Trials of a Nanobody Interface on an Antibiotic Biosynthesis Monooxygenase

The target is an antibiotic biosynthesis monooxygenase from Bacteroidota, possibly one domain of a longer protein; members of this family are typically small α/β proteins.

Target sequence: MITVKVTYTVQPAFAQQNLENIRRFMKDFREMEGFQYAVYTSADGNTFTHISHHNDAAVQQRVLAVPSFLAFQQQRDASGLTGEPQIEVLHLADAVRPII

The site combines two kinds of surface. Target strand residues V4, I87 and V89 offer a greasy patch, while Q61, Q73, R76 and D77 on the helices, with E84 and H91 in loops, surround it with polar and charged groups. The binder is a nanobody, numbered sequentially along its chain and not by an antibody scheme.

Starting binder sequence: QVQLQESGGGLVQAGGSLRLSCAASGRTDSTYITGWFRKAPGKEREFVAAIITFVNRIYYADSVKGRFAFSRDNAKNTVYLQMNSLKPEDTAVYYCVAKENEDLTVDKPELYDYWGQGTQVTVSS

Here is the predicted structure of the unmutated complex.
Amino acid sequence: MITVKVTYTVQPAFAQQNLENIRRFMKDFREMEGFQYAVYTSADGNTFTHISHHNDAAVQQRVLAVPSFLAFQQQRDASGLTGEPQIEVLHLADAVRPII
Amino acid sequence: QVQLQESGGGLVQAGGSLRLSCAASGRTDSTYITGWFRKAPGKEREFVAAIITFVNRIYYADSVKGRFAFSRDNAKNTVYLQMNSLKPEDTAVYYCVAKENEDLTVDKPELYDYWGQGTQVTVSS
């Protein structure tokens, strides 16, 4: 299982658009299997954390190729992020229920 | 064990283009970064471009940004470097690199586990 955490902060003027773009790719993700994907926001709504779990690299590559997700990435990156996204590989230590 | 094999190097006039390829064999799913370094005589190895594969994020050295384009074909386990508007200072041996290390720093050669044999690019005026 491949687990990744990505955290980034957008310009406040872009935060609502970023959330709308996320909702669009999440709709497409719901038609797919073999992964879990969650998005969190900070209290001010400007910092986003994505946590993903994929059964394997093949599933991950399919998810990363979804057109609505690619469009989200392009728009977020073009919006003038306040710094580089922070990316971290995680290893599942335990869970109350199966993640996937 | 991952093995990397570069191709596509050669001699080209300034302003010209070349496309480098790197085919990976024996590759594991634990490879986090794949990319390109180059070495000119008398200089240290220089970062050129890399992708953090599991987030589709591509990084370029400032000296090549806008002129070089990194891409990959996952079905063929192959990455490419399209080099346009080539300059004499781009002359170097170009190395395909990959790493399994979870340190996601892209631009430090000592962090890369796998190196190809290199392909010579020579840009003449």

In the starting model, CDR2 supplies much of the contact. F54 lies against V4, I87 and V89; V55 packs on I87 and bonds through its backbone to Q73; N56 reaches L64; and R57 forms salt bridges with D77 and E84, although R76, of like charge, is close by. From CDR3, E102 meets V89 and H91, and L104 covers I87. Framework residues R72 and N74 hydrogen-bond to Q61, and Y32 in CDR1 rests on V89.

Structures and outcomes alike are computed: each effect comes from comparing the interface scores that a structure prediction model assigns, and nothing here is measured. Each trial is compared with the parent, the best design so far.

1. The first trial makes the edit E102V in CDR3. In the parent, E102 packs on target V89 and hydrogen-bonds to H91. It seems that E102V, when placed in the parent, is predicted to be strongly unfavorable to binding, so the parent stays. The model does not settle where V102 sits. A likely reason is that valine, which has no polar group in its side chain, cannot replace the bond to H91.

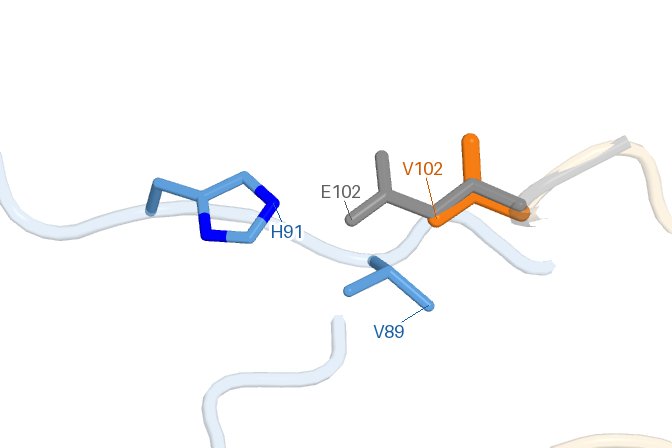
Close-up of E102V, laid onto the earlier design's pose, with target residues V89 and H91; the old side chain is gray, the new one orange and the target blue. Here and below, any dashes link polar atoms that lie close in one sampled model; the text follows the consensus of the predictions, so the two can differ.

2. The second trial pairs T53L in CDR2 with E102Y in CDR3. T53 only grazes target Q61 and L64, whereas E102 holds V89 and H91. Together, T53L and E102Y within the binding region are predicted to disfavor binding to the target by a large margin, and the parent is kept. Neither new side chain is placed reliably. Tyrosine lacks glutamate's negative charge, which may matter beside H91, but the pair leaves the blame undivided.

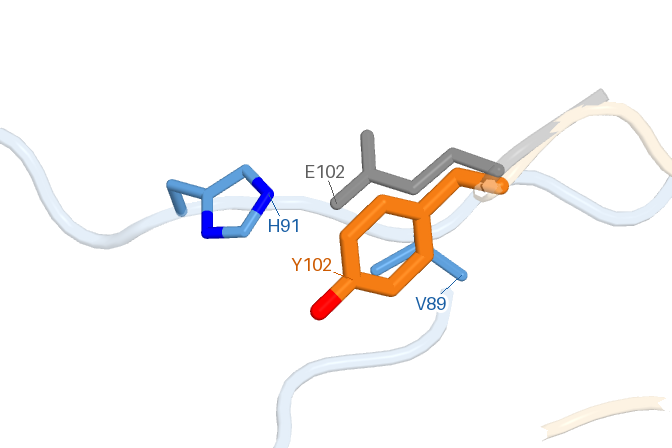
Close-up of E102Y, laid onto the earlier design's pose, with target residues V89 and H91.

3. The edit here is N56V in CDR2. N56 packs on target L64 and its side chain hydrogen-bonds to that residue's backbone. In this binder, N56V is predicted to reduce binding, a plain loss rather than a large one, and the parent stands. The position of V56 is uncertain. Valine's side chain cannot form the hydrogen bond that asparagine makes, which probably accounts for some of the loss.

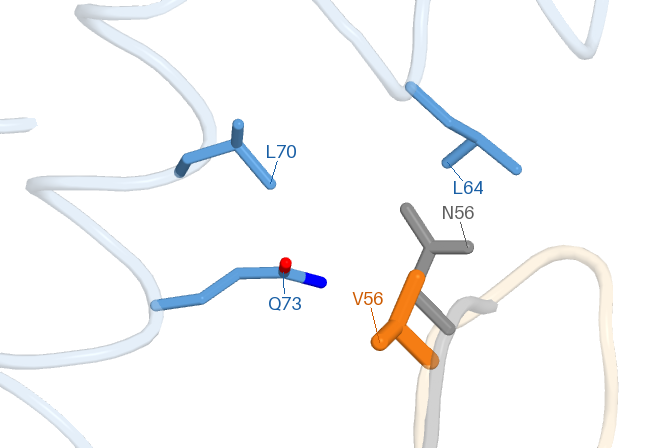
Close-up of N56V with target residues L64, L70 and Q73.

4. The next edit, V55L, is also in CDR2. V55 packs on target I87, and its backbone bonds to Q73. Variant V55L: the binder is predicted to be much looser than the parent, which is retained. No dependable placement of L55 emerges. Leucine is greasy too, so polarity is not the issue; its greater bulk, or its branching farther from the backbone, may suit this spot poorly.

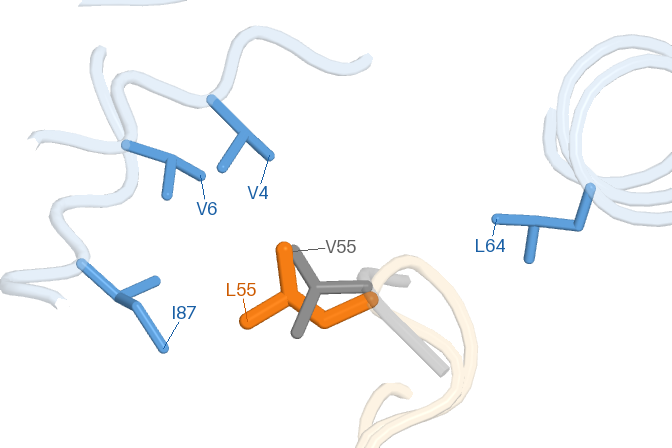
Close-up of V55L with target residues V4, V6, L64 and I87.

5. This trial returns to CDR3 with E102G, removing the side chain that meets target V89 and H91. Following E102G, the target is predicted to be bound far worse than by the parent, which does not change. The loop around G102 is not modelled with confidence. Glycine has no side chain with which to keep either contact, and that is the simplest explanation.

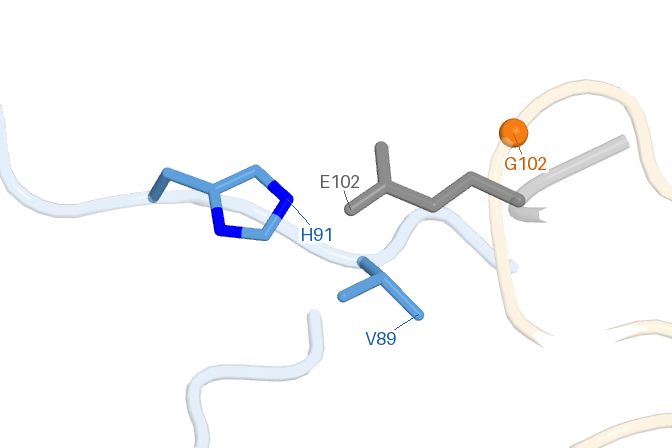
Close-up of E102G with target residues V89 and H91.

6. Two CDR3 edits come together, E102I and L104E. E102 contacts target V89 and H91, and L104 packs on I87. Binding with E102I and L104E is predicted to worsen greatly, and the parent is carried on unchanged. Neither replacement has a trustworthy position. The pair puts a greasy side chain where a charge had been and a charge beside greasy I87, a plausible mismatch, though the two effects cannot be separated.

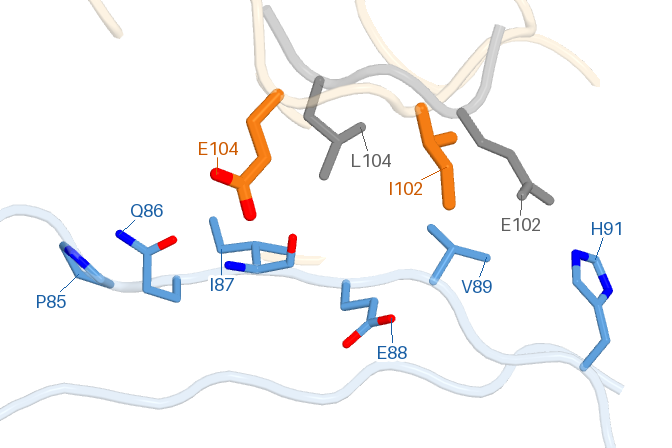
Close-up of E102I and L104E, laid onto the earlier design's pose, with target residues P85, Q86, I87, E88, V89 and H91.

7. The edit is T53N in CDR2, at a residue that makes only slight contact with target Q61 and L64. It seems that T53N, when placed in the parent, is inconsequential for predicted binding, and it is not carried forward. N53 touches L64 just as lightly. One small polar residue replaces another at the margin of the interface, so little change is unsurprising.

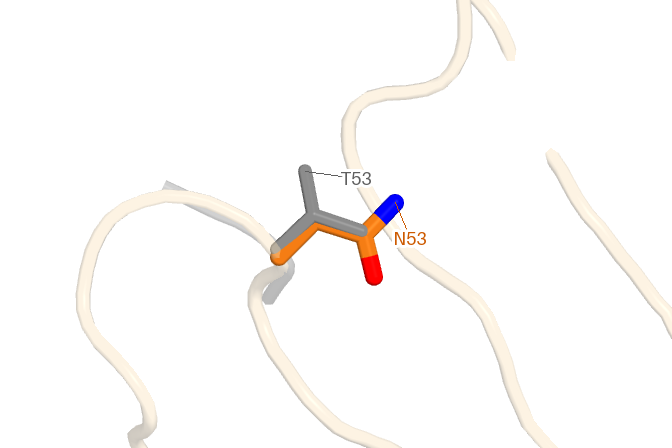
Close-up of T53N; no target residue is close enough to be drawn.

8. Position 56 is edited again, now as N56I. As before, N56 packs on target L64 and bonds to its backbone. N56I within the binding region is predicted to disfavor binding to the target, again plainly, and the parent remains. The model leaves I56 poorly defined. Isoleucine, like valine, lacks a polar group to stand in for asparagine's hydrogen bond.

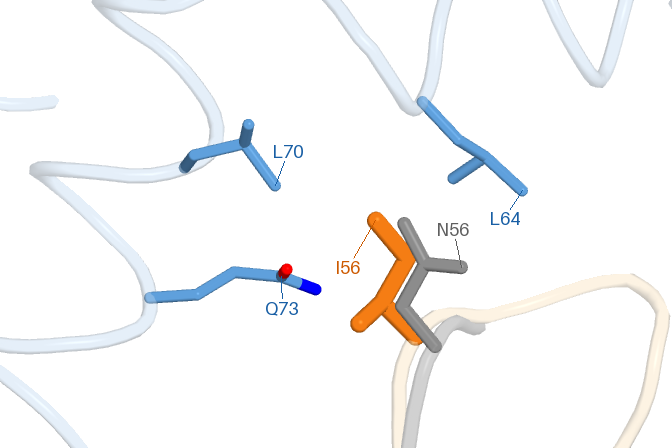
Close-up of N56I with target residues L64, L70 and Q73.

9. This trial combines T53L and V55I in CDR2. T53 lightly touches target Q61 and L64; V55 packs on I87 and bonds through its backbone to Q73. In this binder, T53L with V55I is predicted to boost binding, and the pair becomes part of the new parent. I55 now packs on V6 as well as I87, and its backbone bonds to R76, while L53 still only brushes L64. Nearby, F54 gains a backbone bond to Q73 but leaves V89, R57 packs on D77, Y59 hydrogen-bonds to E84, and N56 loses its contacts with L64. Isoleucine's extra carbon probably helps to fill the greasy patch, though neither edit is tested alone.

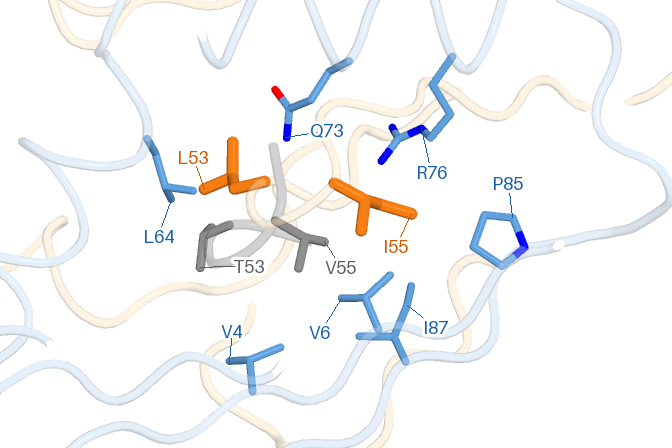
Close-up of V55I and T53L with target residues V4, V6, L64, Q73, R76, P85 and I87.

10. The edit L104F is made in CDR3, where L104 packs on target I87. Variant L104F: the binder is predicted to be tighter than the parent, and the edit is carried forward. F104 covers V89 as well as I87. The larger, aromatic side chain likely buries more of this greasy surface.

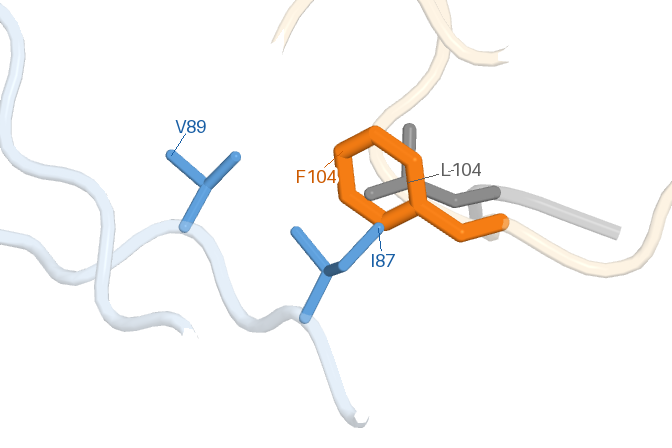
Close-up of L104F with target residues I87 and V89.

11. Y59F in CDR2 is joined by E102K in CDR3. In this parent, Y59 hydrogen-bonds to target E84, and E102 packs on V89 and bonds to H91. Following Y59F and E102K, the target is predicted to be bound far worse than by the parent, which is kept. Neither new residue settles clearly. Phenylalanine lacks the hydroxyl of tyrosine, and lysine reverses the charge of glutamate; either could contribute, and the trial does not say which dominates.

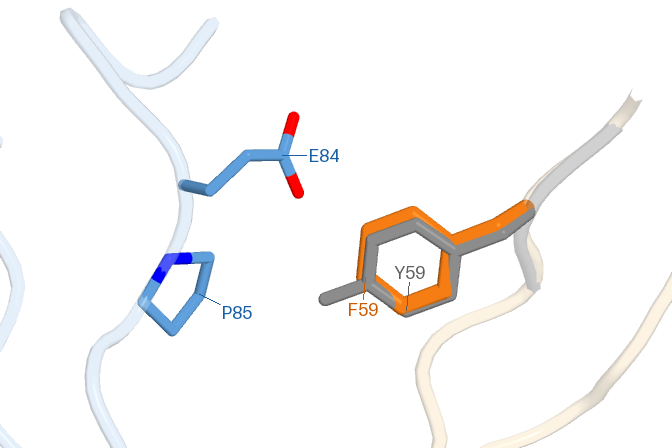
Close-up of Y59F, laid onto the earlier design's pose, with target residues E84 and P85.

12. The edit is Y32H in CDR1. Y32 lies against target V89 in the starting model, but has no lasting contact with the target in the current parent. Binding with Y32H is predicted to improve, and the histidine is carried forward. H32 makes no steady target contact either, so the contacts do not explain the gain.

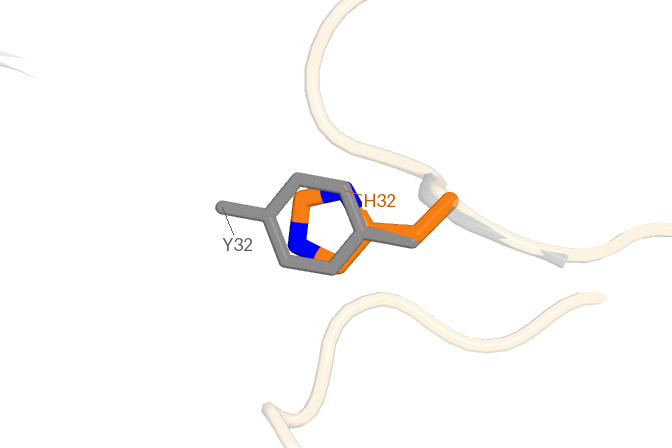
Close-up of Y32H; no target residue is close enough to be drawn.

13. Two greasy CDR2 residues change at once, I52F and F54I. I52 packs on target I87; F54 packs on V4 and Q60, with a backbone bond to Q73. It seems that I52F and F54I, when placed together in the parent, are strongly unfavorable to predicted binding, and the parent stays. Both new side chains are uncertainly placed. Greasy character is preserved, so size and shape are the likelier problem, at one position or both.

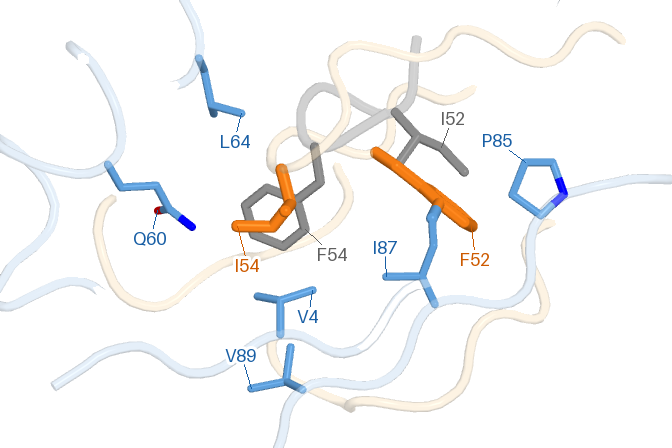
Close-up of F54I and I52F with target residues V4, Q60, L64, P85, I87 and V89.

14. The edit is T31V in CDR1, at a residue without a steady target contact. T31V within the binding region is predicted to have a neutral influence on binding to the target, and the parent is unchanged. V31 also makes no lasting contact. Nearby D29 loses its packing on Q61, apparently at little cost.

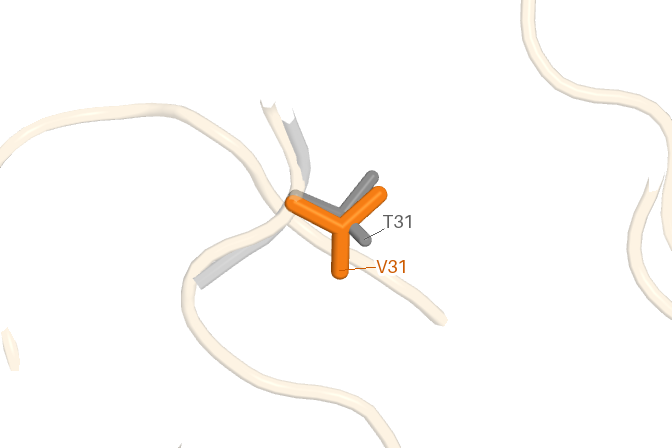
Close-up of T31V; no target residue is close enough to be drawn.

15. The edit R57G removes a large charged side chain from CDR2. R57 packs on target D77 and P85 and forms salt bridges with D77 and E84. In this binder, R57G is predicted to reduce binding severely, and the parent stands. G57 has no well-defined pose. Glycine cannot supply the positive charge that pairs with two acidic residues, which is the probable cause.

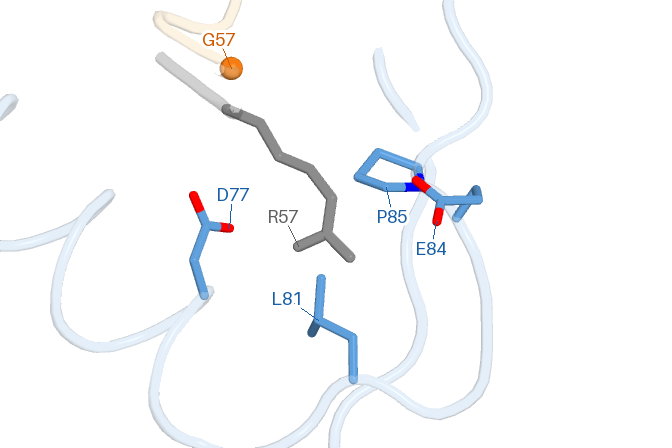
Close-up of R57G with target residues D77, L81, E84 and P85.

16. In CDR3, E102D accompanies F104L, which restores the starting residue at position 104. E102 packs on target V89 and H91 and bonds to H91; F104 packs on I87 and V89. Variant E102D with F104L: the binder is predicted to be much looser than the parent, which is retained. D102 keeps V89 and the bond to H91, losing only its packing on H91, and L104 still meets I87 and V89. These modest changes do not account for so large a drop.

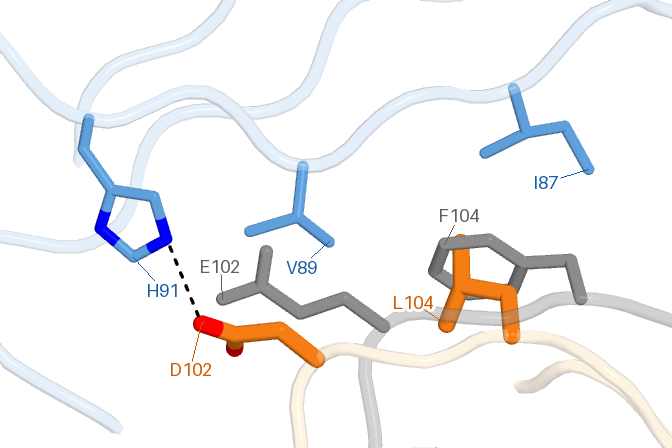
Close-up of E102D and F104L with target residues I87, V89 and H91.

17. The same two positions change again, as E102K and F104I. The parent residues hold target V89 and H91 from position 102, and I87 and V89 from position 104. Following E102K and F104I, the target is predicted to be bound far worse than by the parent, which is kept. Neither side chain is confidently located. Lysine's reversed charge and isoleucine's lack of an aromatic ring are both possible causes, left unseparated.

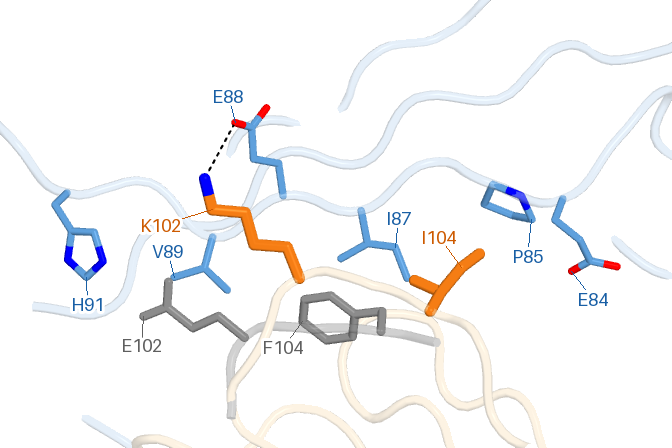
Close-up of E102K and F104I with target residues E84, P85, I87, E88, V89 and H91.

18. D29L in CDR1 is combined with I55N in CDR2. D29 packs on target A57 and Q61; I55 packs on V6, P85 and I87, and its backbone bonds to R76. Binding with D29L and I55N is predicted to worsen greatly, so the parent is unchanged. The model gives no firm position for either. Polar asparagine is a poor match for greasy V6 and I87, which may explain part of the loss, but the share due to D29L is unknown.

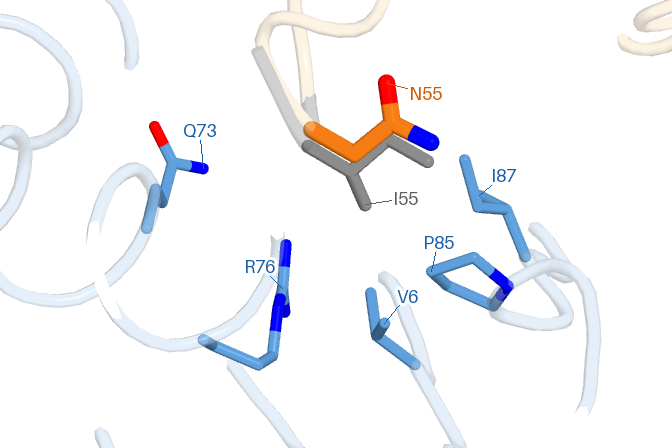
Close-up of I55N with target residues V6, Q73, R76, P85 and I87.

The best design overall is the one reached in trial 12, carrying T53L, V55I, L104F and Y32H. It is predicted to bind far better than the starting binder, with moderate confidence in its modelled interface.

Final binder sequence: QVQLQESGGGLVQAGGSLRLSCAASGRTDSTHITGWFRKAPGKEREFVAAIILFINRIYYADSVKGRFAFSRDNAKNTVYLQMNSLKPEDTAVYYCVAKENEDFTVDKPELYDYWGQGTQVTVSS

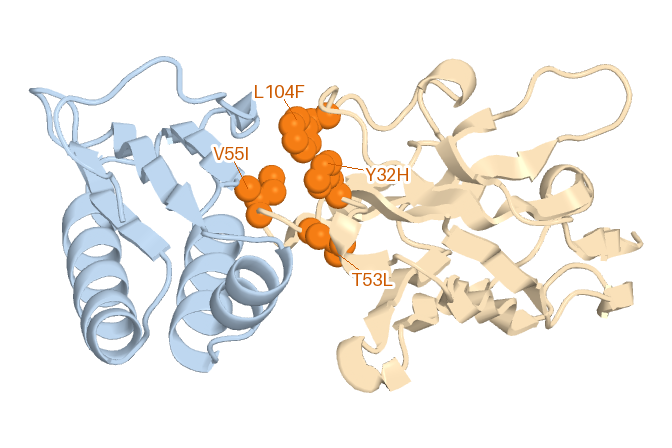
The whole final complex, with the target pale blue, the binder pale orange and the side chains that differ from the start shown as orange spheres.

What this target wants, as far as the predictions go, is a greasy core with well-placed charges around it. Against target V6, I87 and V89, they favor isoleucine at binder position 55, though its gain arrives with T53L, and phenylalanine at 104, where the gain over leucine is isolated. Leucine at 55 is strongly disfavored, and asparagine there fares badly in company with D29L. I52 and F54 are best left as they are, although they are tested only as a pair.

Around this core, the predictions favor arginine at 57, facing D77 and E84, and glutamate at 102, facing H91. Losing either side chain to glycine is costly, as is valine at 102; tyrosine, isoleucine, lysine and aspartate at 102 appear only in losing pairs. Asparagine at 56 is preferred to valine or isoleucine, but that comparison belongs to the starting binder, before its contact with L64 is lost. Y59 bonds to E84, yet its value is not isolated.

Positions 31 and 53 tolerate the single edits tried, valine and asparagine respectively. Histidine at 32 is favored for reasons the contacts do not show. Above all, the predictions advise against removing the charges at 57 and 102, and against assuming that one greasy side chain can stand in for another.